# Substitutions in a minibinder against a Veillonella UPF0102 protein

A lone phenylalanine, on a strand beside a helix and its adjoining loop, marks the site studied here on the UPF0102 protein HMPREF9282_01759 from Veillonella.

Target sequence: MTNKELGNFGETKACEYLLHNEYEIIARNIRTRYGELDIIAKKEGVLIAVEVKTRRTGQFGLPCEAVTPLKQNHIRRSLEVYLAQYSNTEISIRFDVVEVYICNGTHHEIRHLKGCFC

Starting minibinder, 68 residues: MSAEELQQEMHYLVQDGTNEELIRLARELARQADGDARVKRVFYVAIYILMLRYPGVSFKEMEAYLRQ

Computed backbone of the complex, before any changes:
Amino acid sequence: MTNKELGNFGETKACEYLLHNEYEIIARNIRTRYGELDIIAKKEGVLIAVEVKTRRTGQFGLPCEAVTPLKQNHIRRSLEVYLAQYSNTEISIRFDVVEVYICNGTHHEIRHLKGCFC
Amino acid sequence: MSAEELQQEMHYLVQDGTNEELIRLARELARQADGDARVKRVFYVAIYILMLRYPGVSFKEMEAYLRQ
Repeated sequence: MTNKELGNFGETKACEYLLHNEYEIIARNIRTRYGELDIIAKKEGVLIAVEVKTRRTGQFGLPCEAVTPLKQNHIRRSLEVYLAQYSNTEISIRFDVVEVYICNGTHHEIRHLKGCFC
Repeated sequence: MSAEELQQEMHYLVQDGTNEELIRLARELARQADGDARVKRVFYVAIYILMLRYPGVSFKEMEAYLRQ
């Protein structure tokens, strides 16, 4: 599986996980001058920017590395651009990370880090 | 300016403007918000964007600051 195929698989599994947990998927793969937002979701009046990280189990060790301050800033700035484009928004905003660990074959595990940064 | 034009200006200033320019636009939105529901929605979006830039400031505090 190529790195691109790995990322596409991980994002698909993250979206499935979010939908099964009663999140609404508002948008995916939003490109701005500051970078890409993987998923924008909402639940119970909270708008959530979700960063998806996909890894093979055992290849890069555990635990998964935190989102760097530079990446956090790029995600935040990208969300500002998204919000400025749309007039309807929720009461609060949250930044999450969804880690997708690909195990043997088609097996995978999800770790959802809610409110990972501000 | 129409609500749409104000929102487009906000989209531009978020990308290419200064914080001071964005605050100035947000104060203009605040002045028009009571008269136009569409402008009020754009004003609230401006508040949320500014809260991302100025962490620790609540929605009510930011709104009050912009409406002074």

Every structure and effect on binding here is a prediction, presumably a reasonable guess, and nothing is measured. Each mutant is made from, and compared with, the best design so far, called the parent sequence.

## Q7->Y

Problem: Binder Q7, in helix 1, hydrogen-bonds to the backbone of target Q85 and touches S87. How does tyrosine compare?

Solution: The mutant is inferior by the score and is dropped. It cannot be placed reliably on the target, perhaps because the ring cannot reproduce glutamine's fit against the backbone.

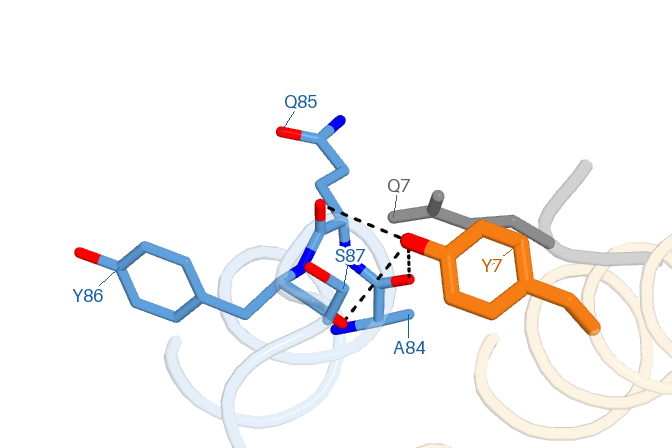
Q7->Y, with the old side chain gray, the new one orange, and target A84, Q85, Y86 and S87 blue. In every panel, a dashed line is a polar contact in that particular model; the text follows the consensus of the predictions, so the two can differ.

## Y48->L

Problem: Binder Y48, in helix 3, lies against target E90, I91 and I93 and hydrogen-bonds to the I91 backbone. What does leucine do here?

Solution: It is predicted to stabilize the complex greatly, and the mutant becomes the parent sequence. L48 keeps target I91 and I93 without the hydrogen bond, and binder F59 now reaches I91. Binder Q7 loses its bond to target Q85, while binder V14 and L52 lose target A84 and R76 respectively. A compact aliphatic group probably fits the isoleucines well enough to outweigh these losses.

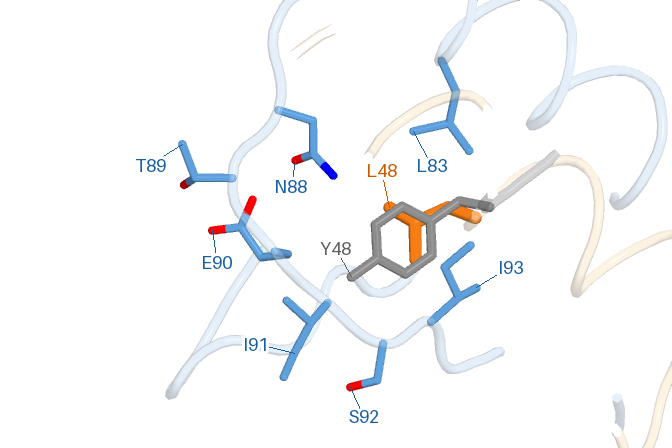
Y48->L beside target L83, E90, I91 and I93.

## I49->Y and R53->H

Problem: In binder helix 3, I49 rests on target E80, L83 and A84, while R53 forms a salt bridge with E80 near the like-charged R77. What follows from tyrosine at 49 and histidine at 53?

Solution: The pair is far inferior by the score and is discarded. No dependable binding arrangement emerges. Crowding at 49 and loss of charge at 53 are both plausible, but this mutant cannot separate them.

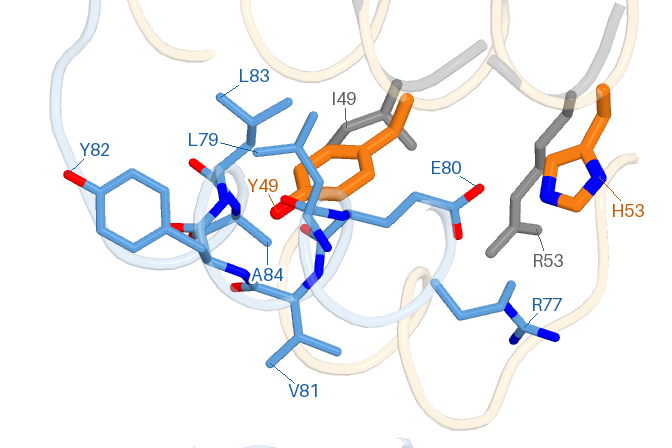
I49->Y and R53->H overlaid on the parent's pose, with target R77, E80, L83 and A84.

## L52->Y

Problem: Binder L52, in helix 3, meets the target's strand residues I93 and F95. Does tyrosine suit these neighbours?

Solution: Strong destabilization is predicted, so leucine stays. The binder's position becomes uncertain, and the longer, polar-tipped ring may not fit this hydrophobic patch.

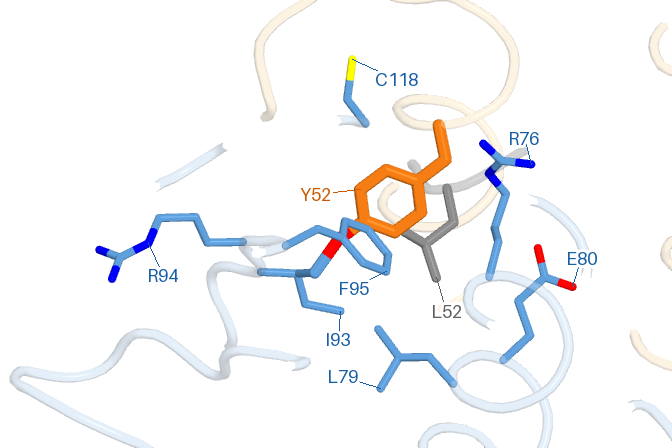
L52->Y among target R76, L79, I93 and F95.

## H11->V and Y44->K

Problem: Binder H11, in helix 1, touches target A84 and Q85 and hydrogen-bonds to the latter. Binder Y44, in helix 3, has no consistent partner. How do valine at 11 and lysine at 44 fare?

Solution: This mutant is superior by the score, and both substitutions carry forward. V11 still touches A84 and Q85, K44 makes no lasting contact, and binder Q7 regains its bond to the Q85 backbone. Valine may let helix 1 settle more comfortably, though neither substitution can be credited alone.

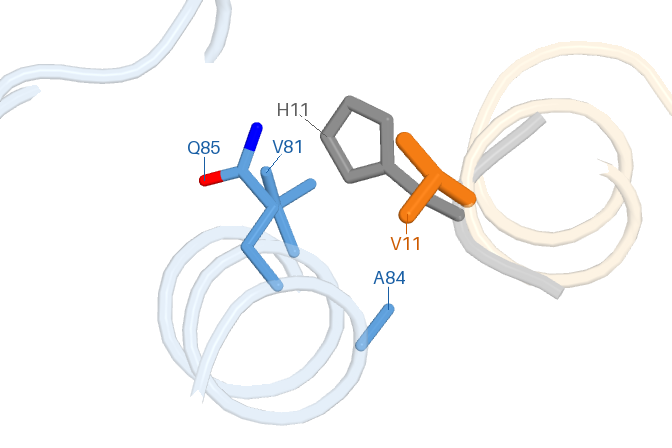
H11->V facing target V81, A84 and Q85.

## L52->D

Problem: What happens when binder L52, lying against target I93 and F95, becomes aspartate?

Solution: Aspartate is predicted to destabilize the complex severely and is not kept. The model is too uncertain to show contacts, but stripping water from a carboxylate beside nonpolar residues is probably costly.

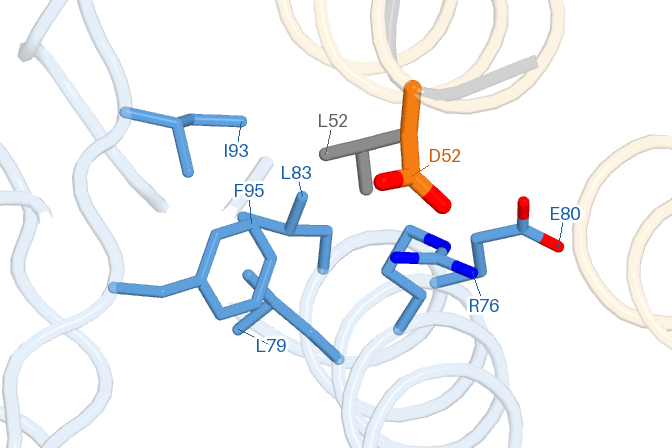
L52->D overlaid on the parent's pose, with target L79, E80, I93 and F95.

## Q15->R

Problem: Binder Q15, in helix 1, contacts target R33 and V81. What is the effect of arginine?

Solution: By the score it is far inferior, and glutamine remains. R15 still touches R33 but loses V81. Repulsion between the adjacent positive charges likely adds to the cost of that loss.

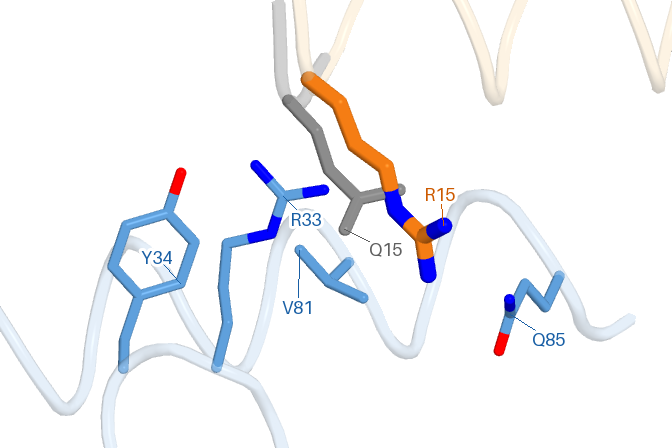
Q15->R near target R33, Y34, V81 and Q85.

## K60->E

Problem: Binder K60, in helix 4, has no regular contact with the target. Does reversing its charge matter?

Solution: The mutant is about level by the score, so the parent sequence stands. E60 only grazes target I91, probably too lightly for its charge to count.

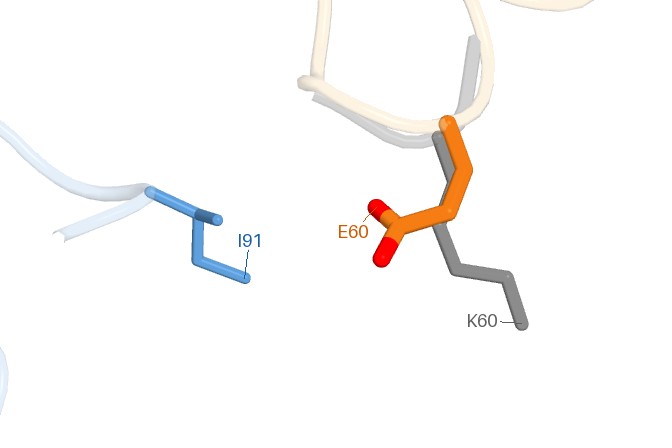
K60->E with target I91.

## L29->M

Problem: Binder L29, in helix 2, makes no sustained target contact. How does methionine perform?

Solution: Predicted stability is essentially unchanged, and leucine is retained. M29 also stays clear of the target, and the binder presumably accommodates either hydrophobic side chain.

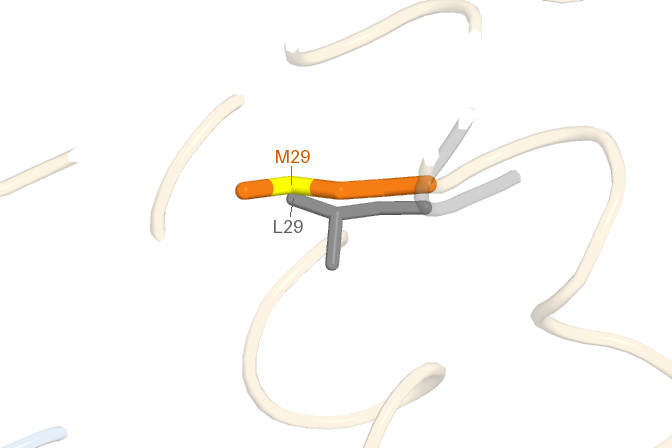
L29->M, with no target residue near enough to draw.

## L48->F

Problem: Binder L48 nestles against target I91 and I93. What does phenylalanine change?

Solution: The substitution is predicted to destabilize the complex greatly and is rejected. F48 keeps I91 but loses I93, and binder F59 parts from I91, although binder R41 gains target T89. Since tyrosine also ranks far below leucine, the likely trouble is the aromatic ring's size and shape.

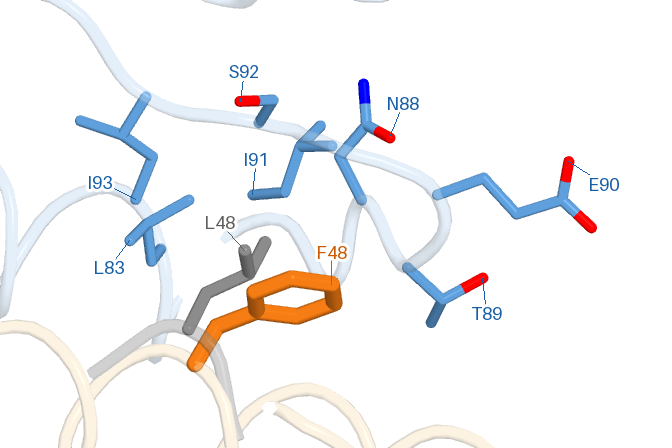
L48->F beside target T89, I91 and I93.

## Q15->I and R53->L

Problem: Binder Q15 touches target R33 and V81, and binder R53 pairs with target E80. How do isoleucine at 15 and leucine at 53 compare?

Solution: Together they are far inferior by the score, and neither is kept. The binder has no trustworthy placement. Leucine cannot form the salt bridge, which may contribute, but each substitution's share is unknown.

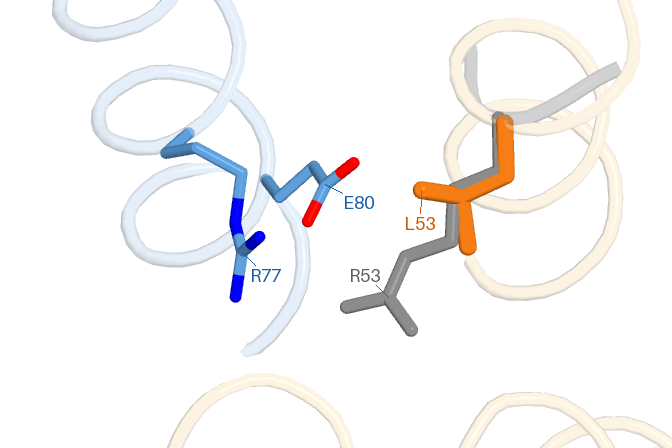
R53->L overlaid on the parent's pose, with target R77 and E80.

## L52->G

Problem: Glycine removes the side chain with which binder L52 touches target I93 and F95. What results?

Solution: A large destabilization is predicted, leaving the parent sequence in place. G52 merely brushes target R76, and binder F59 loses target I91. Glycine probably leaves a gap and may loosen the helix. Together with tyrosine and aspartate, it suggests that this position needs a medium-sized nonpolar group.

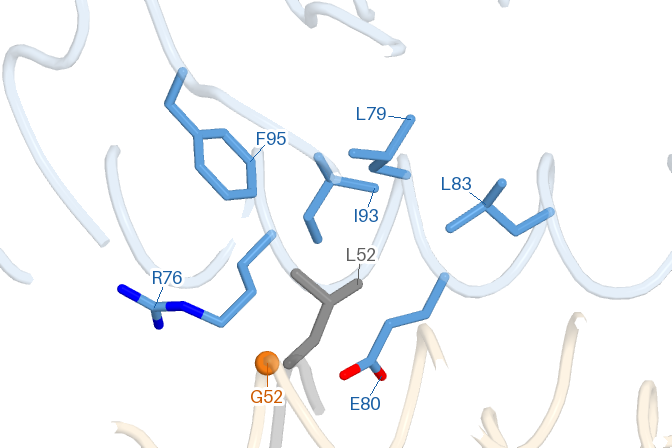
L52->G among target R76, L79, I93 and F95.

## I49->N

Problem: Binder I49 sits against E80, L83 and A84 on the target helix. How does the similarly sized asparagine do?

Solution: It proves far inferior by the score, so isoleucine stays. No convincing docked structure appears, plausibly because a polar amide matches the surface of L83 and A84 poorly.

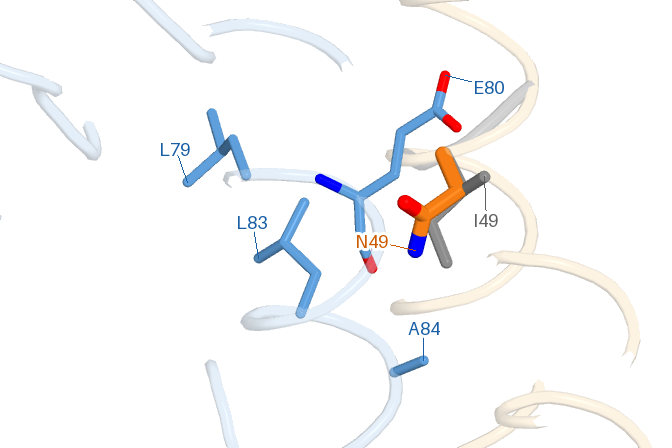
I49->N overlaid on the parent's pose, with target L79, E80, L83 and A84.

## R53->K

Problem: Binder R53 forms its salt bridge with target E80, close to target R77. Is lysine equivalent?

Solution: Lysine is predicted to destabilize the complex and is set aside. K53 keeps the salt bridge, the packing with E80 and the proximity to R77, so the contacts do not explain the difference.

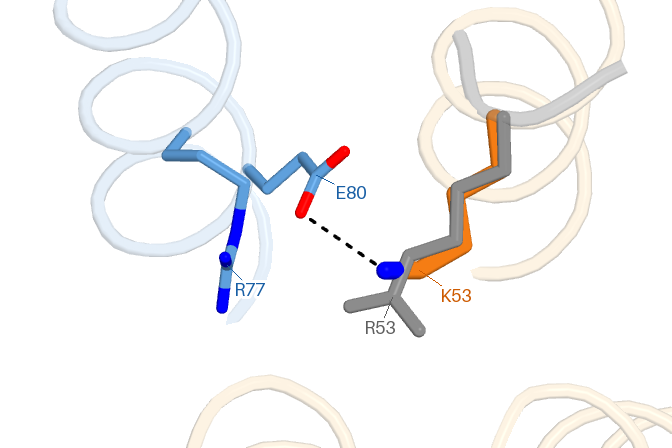
R53->K with target R77 and E80.

## A37->P

Problem: Binder A37, in helix 3, has no steady partner on the target. What does proline do?

Solution: The two sequences are roughly tied by the score, and alanine remains. P37 is likewise outside the interface. Its place early in the helix, where proline is often tolerated, may explain the tie.

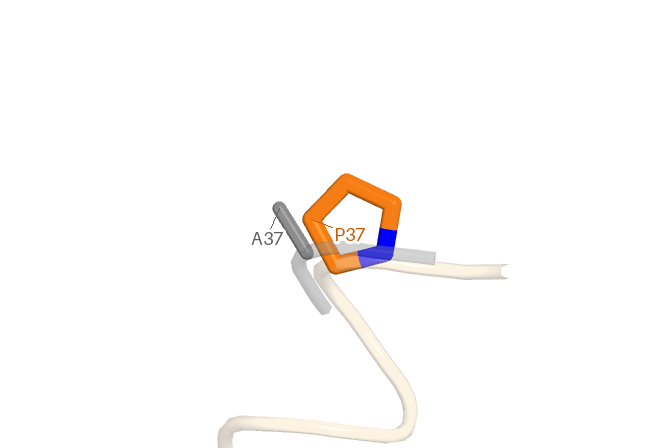
A37->P, with no target residue within drawing range.

## Q15->L and I49->N

Problem: Binder Q15 contacts target R33 and V81, while binder I49 contacts target E80, L83 and A84. What comes of combining leucine at 15 with asparagine at 49?

Solution: The combination is far inferior by the score and goes no further. Its binding geometry is unresolved. I49->N alone carries a large penalty, so the result shows only that Q15->L does not rescue it.

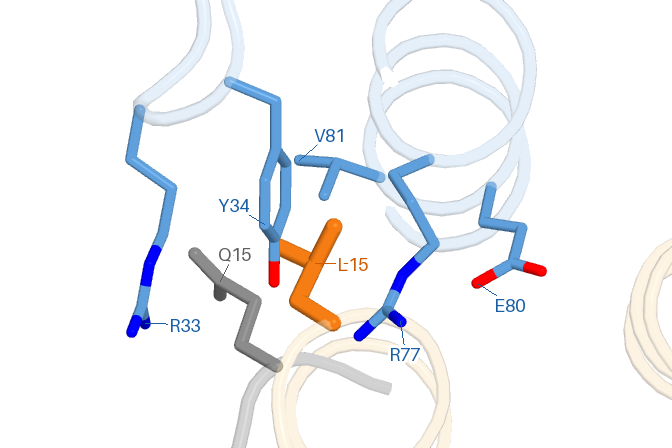
Q15->L overlaid on the parent's pose, with target R33, Y34 and V81.

## Q7->L

Problem: Binder Q7 now hydrogen-bonds to the backbone of target A84 and Q85. How does leucine fare?

Solution: Leucine is predicted to destabilize the complex, and glutamine is kept. L7 only skims A84, and binder V11 and I49 both lose that residue, though binder L48 gains target L83. As with tyrosine, the missing amide may leave helix 1 less well anchored.

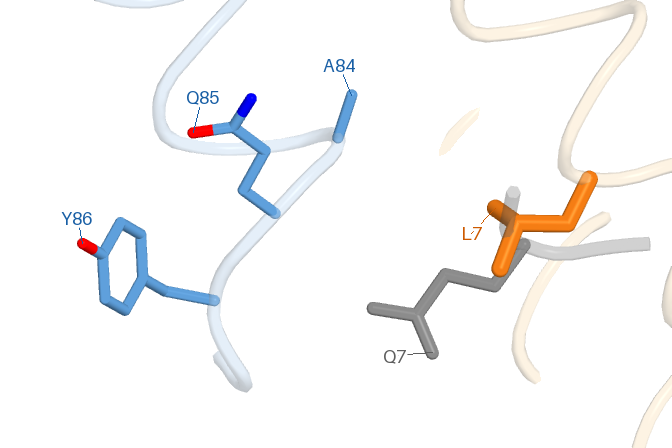
Q7->L near target A84, Q85 and Y86.

## V45->A

Problem: Binder V45, in helix 3, leans on target L83. What is the effect of trimming it to alanine?

Solution: The mutant is superior by the score and becomes the parent sequence. A45 scarcely reaches L83, but binder L48 now contacts it. The smaller side chain may give that leucine room to settle.

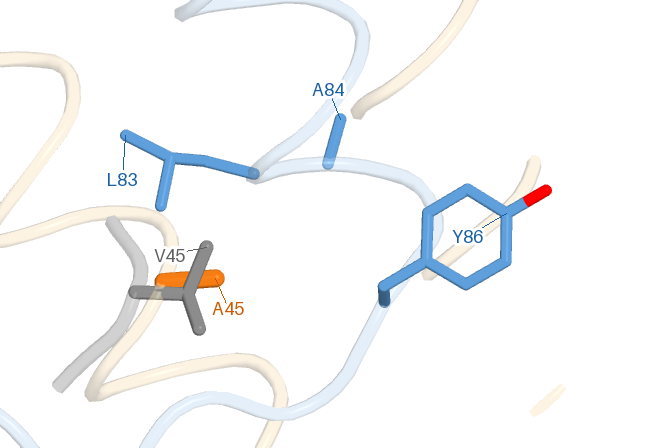
V45->A facing target L83, A84 and Y86.

## The resulting design

The best design carries H11->V, Y44->K, V45->A and Y48->L. It is far superior to the start by the score, and its interface is predicted with confidence.

Final sequence: MSAEELQQEMVYLVQDGTNEELIRLARELARQADGDARVKRVFKAAILILMLRYPGVSFKEMEAYLRQ

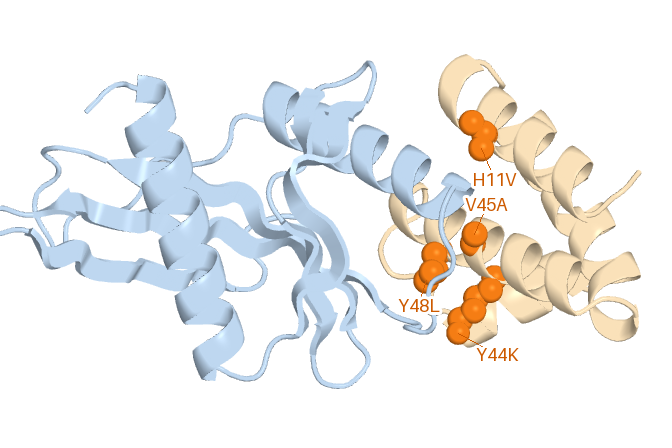
The whole final complex, with the target pale blue, the binder pale orange, and side chains that differ from the start as orange spheres.

## What this target wants from a binder

The predictions favor medium-sized aliphatic side chains on binder helix 3. L48 covers target L83, I91 and I93, I49 meets target E80, L83 and A84, and L52 reaches target L79, I93 and F95. Beside them, alanine is preferred to valine at binder position 45, and arginine to lysine at 53, opposite target E80. Binder F59 adds contact with target I91. Binder K44 bonds to the target T89 backbone in the final model, though its separate value is untested.

On binder helix 1, the predictions favor glutamine at 7, bonding to the backbone of target A84 and Q85, and at 15, beside target R33 and V81. Binder M10, V11 and V14 line the target helix, and binder D16 forms a salt bridge with target R33, but none of these is tested alone.

The predictions disfavor aromatic rings at binder position 48, asparagine at 49, tyrosine, aspartate or glycine at 52, tyrosine or leucine at 7, and arginine at 15 next to the target's own R33. The substitutions tried at 29, 37 and 60 make little predicted difference.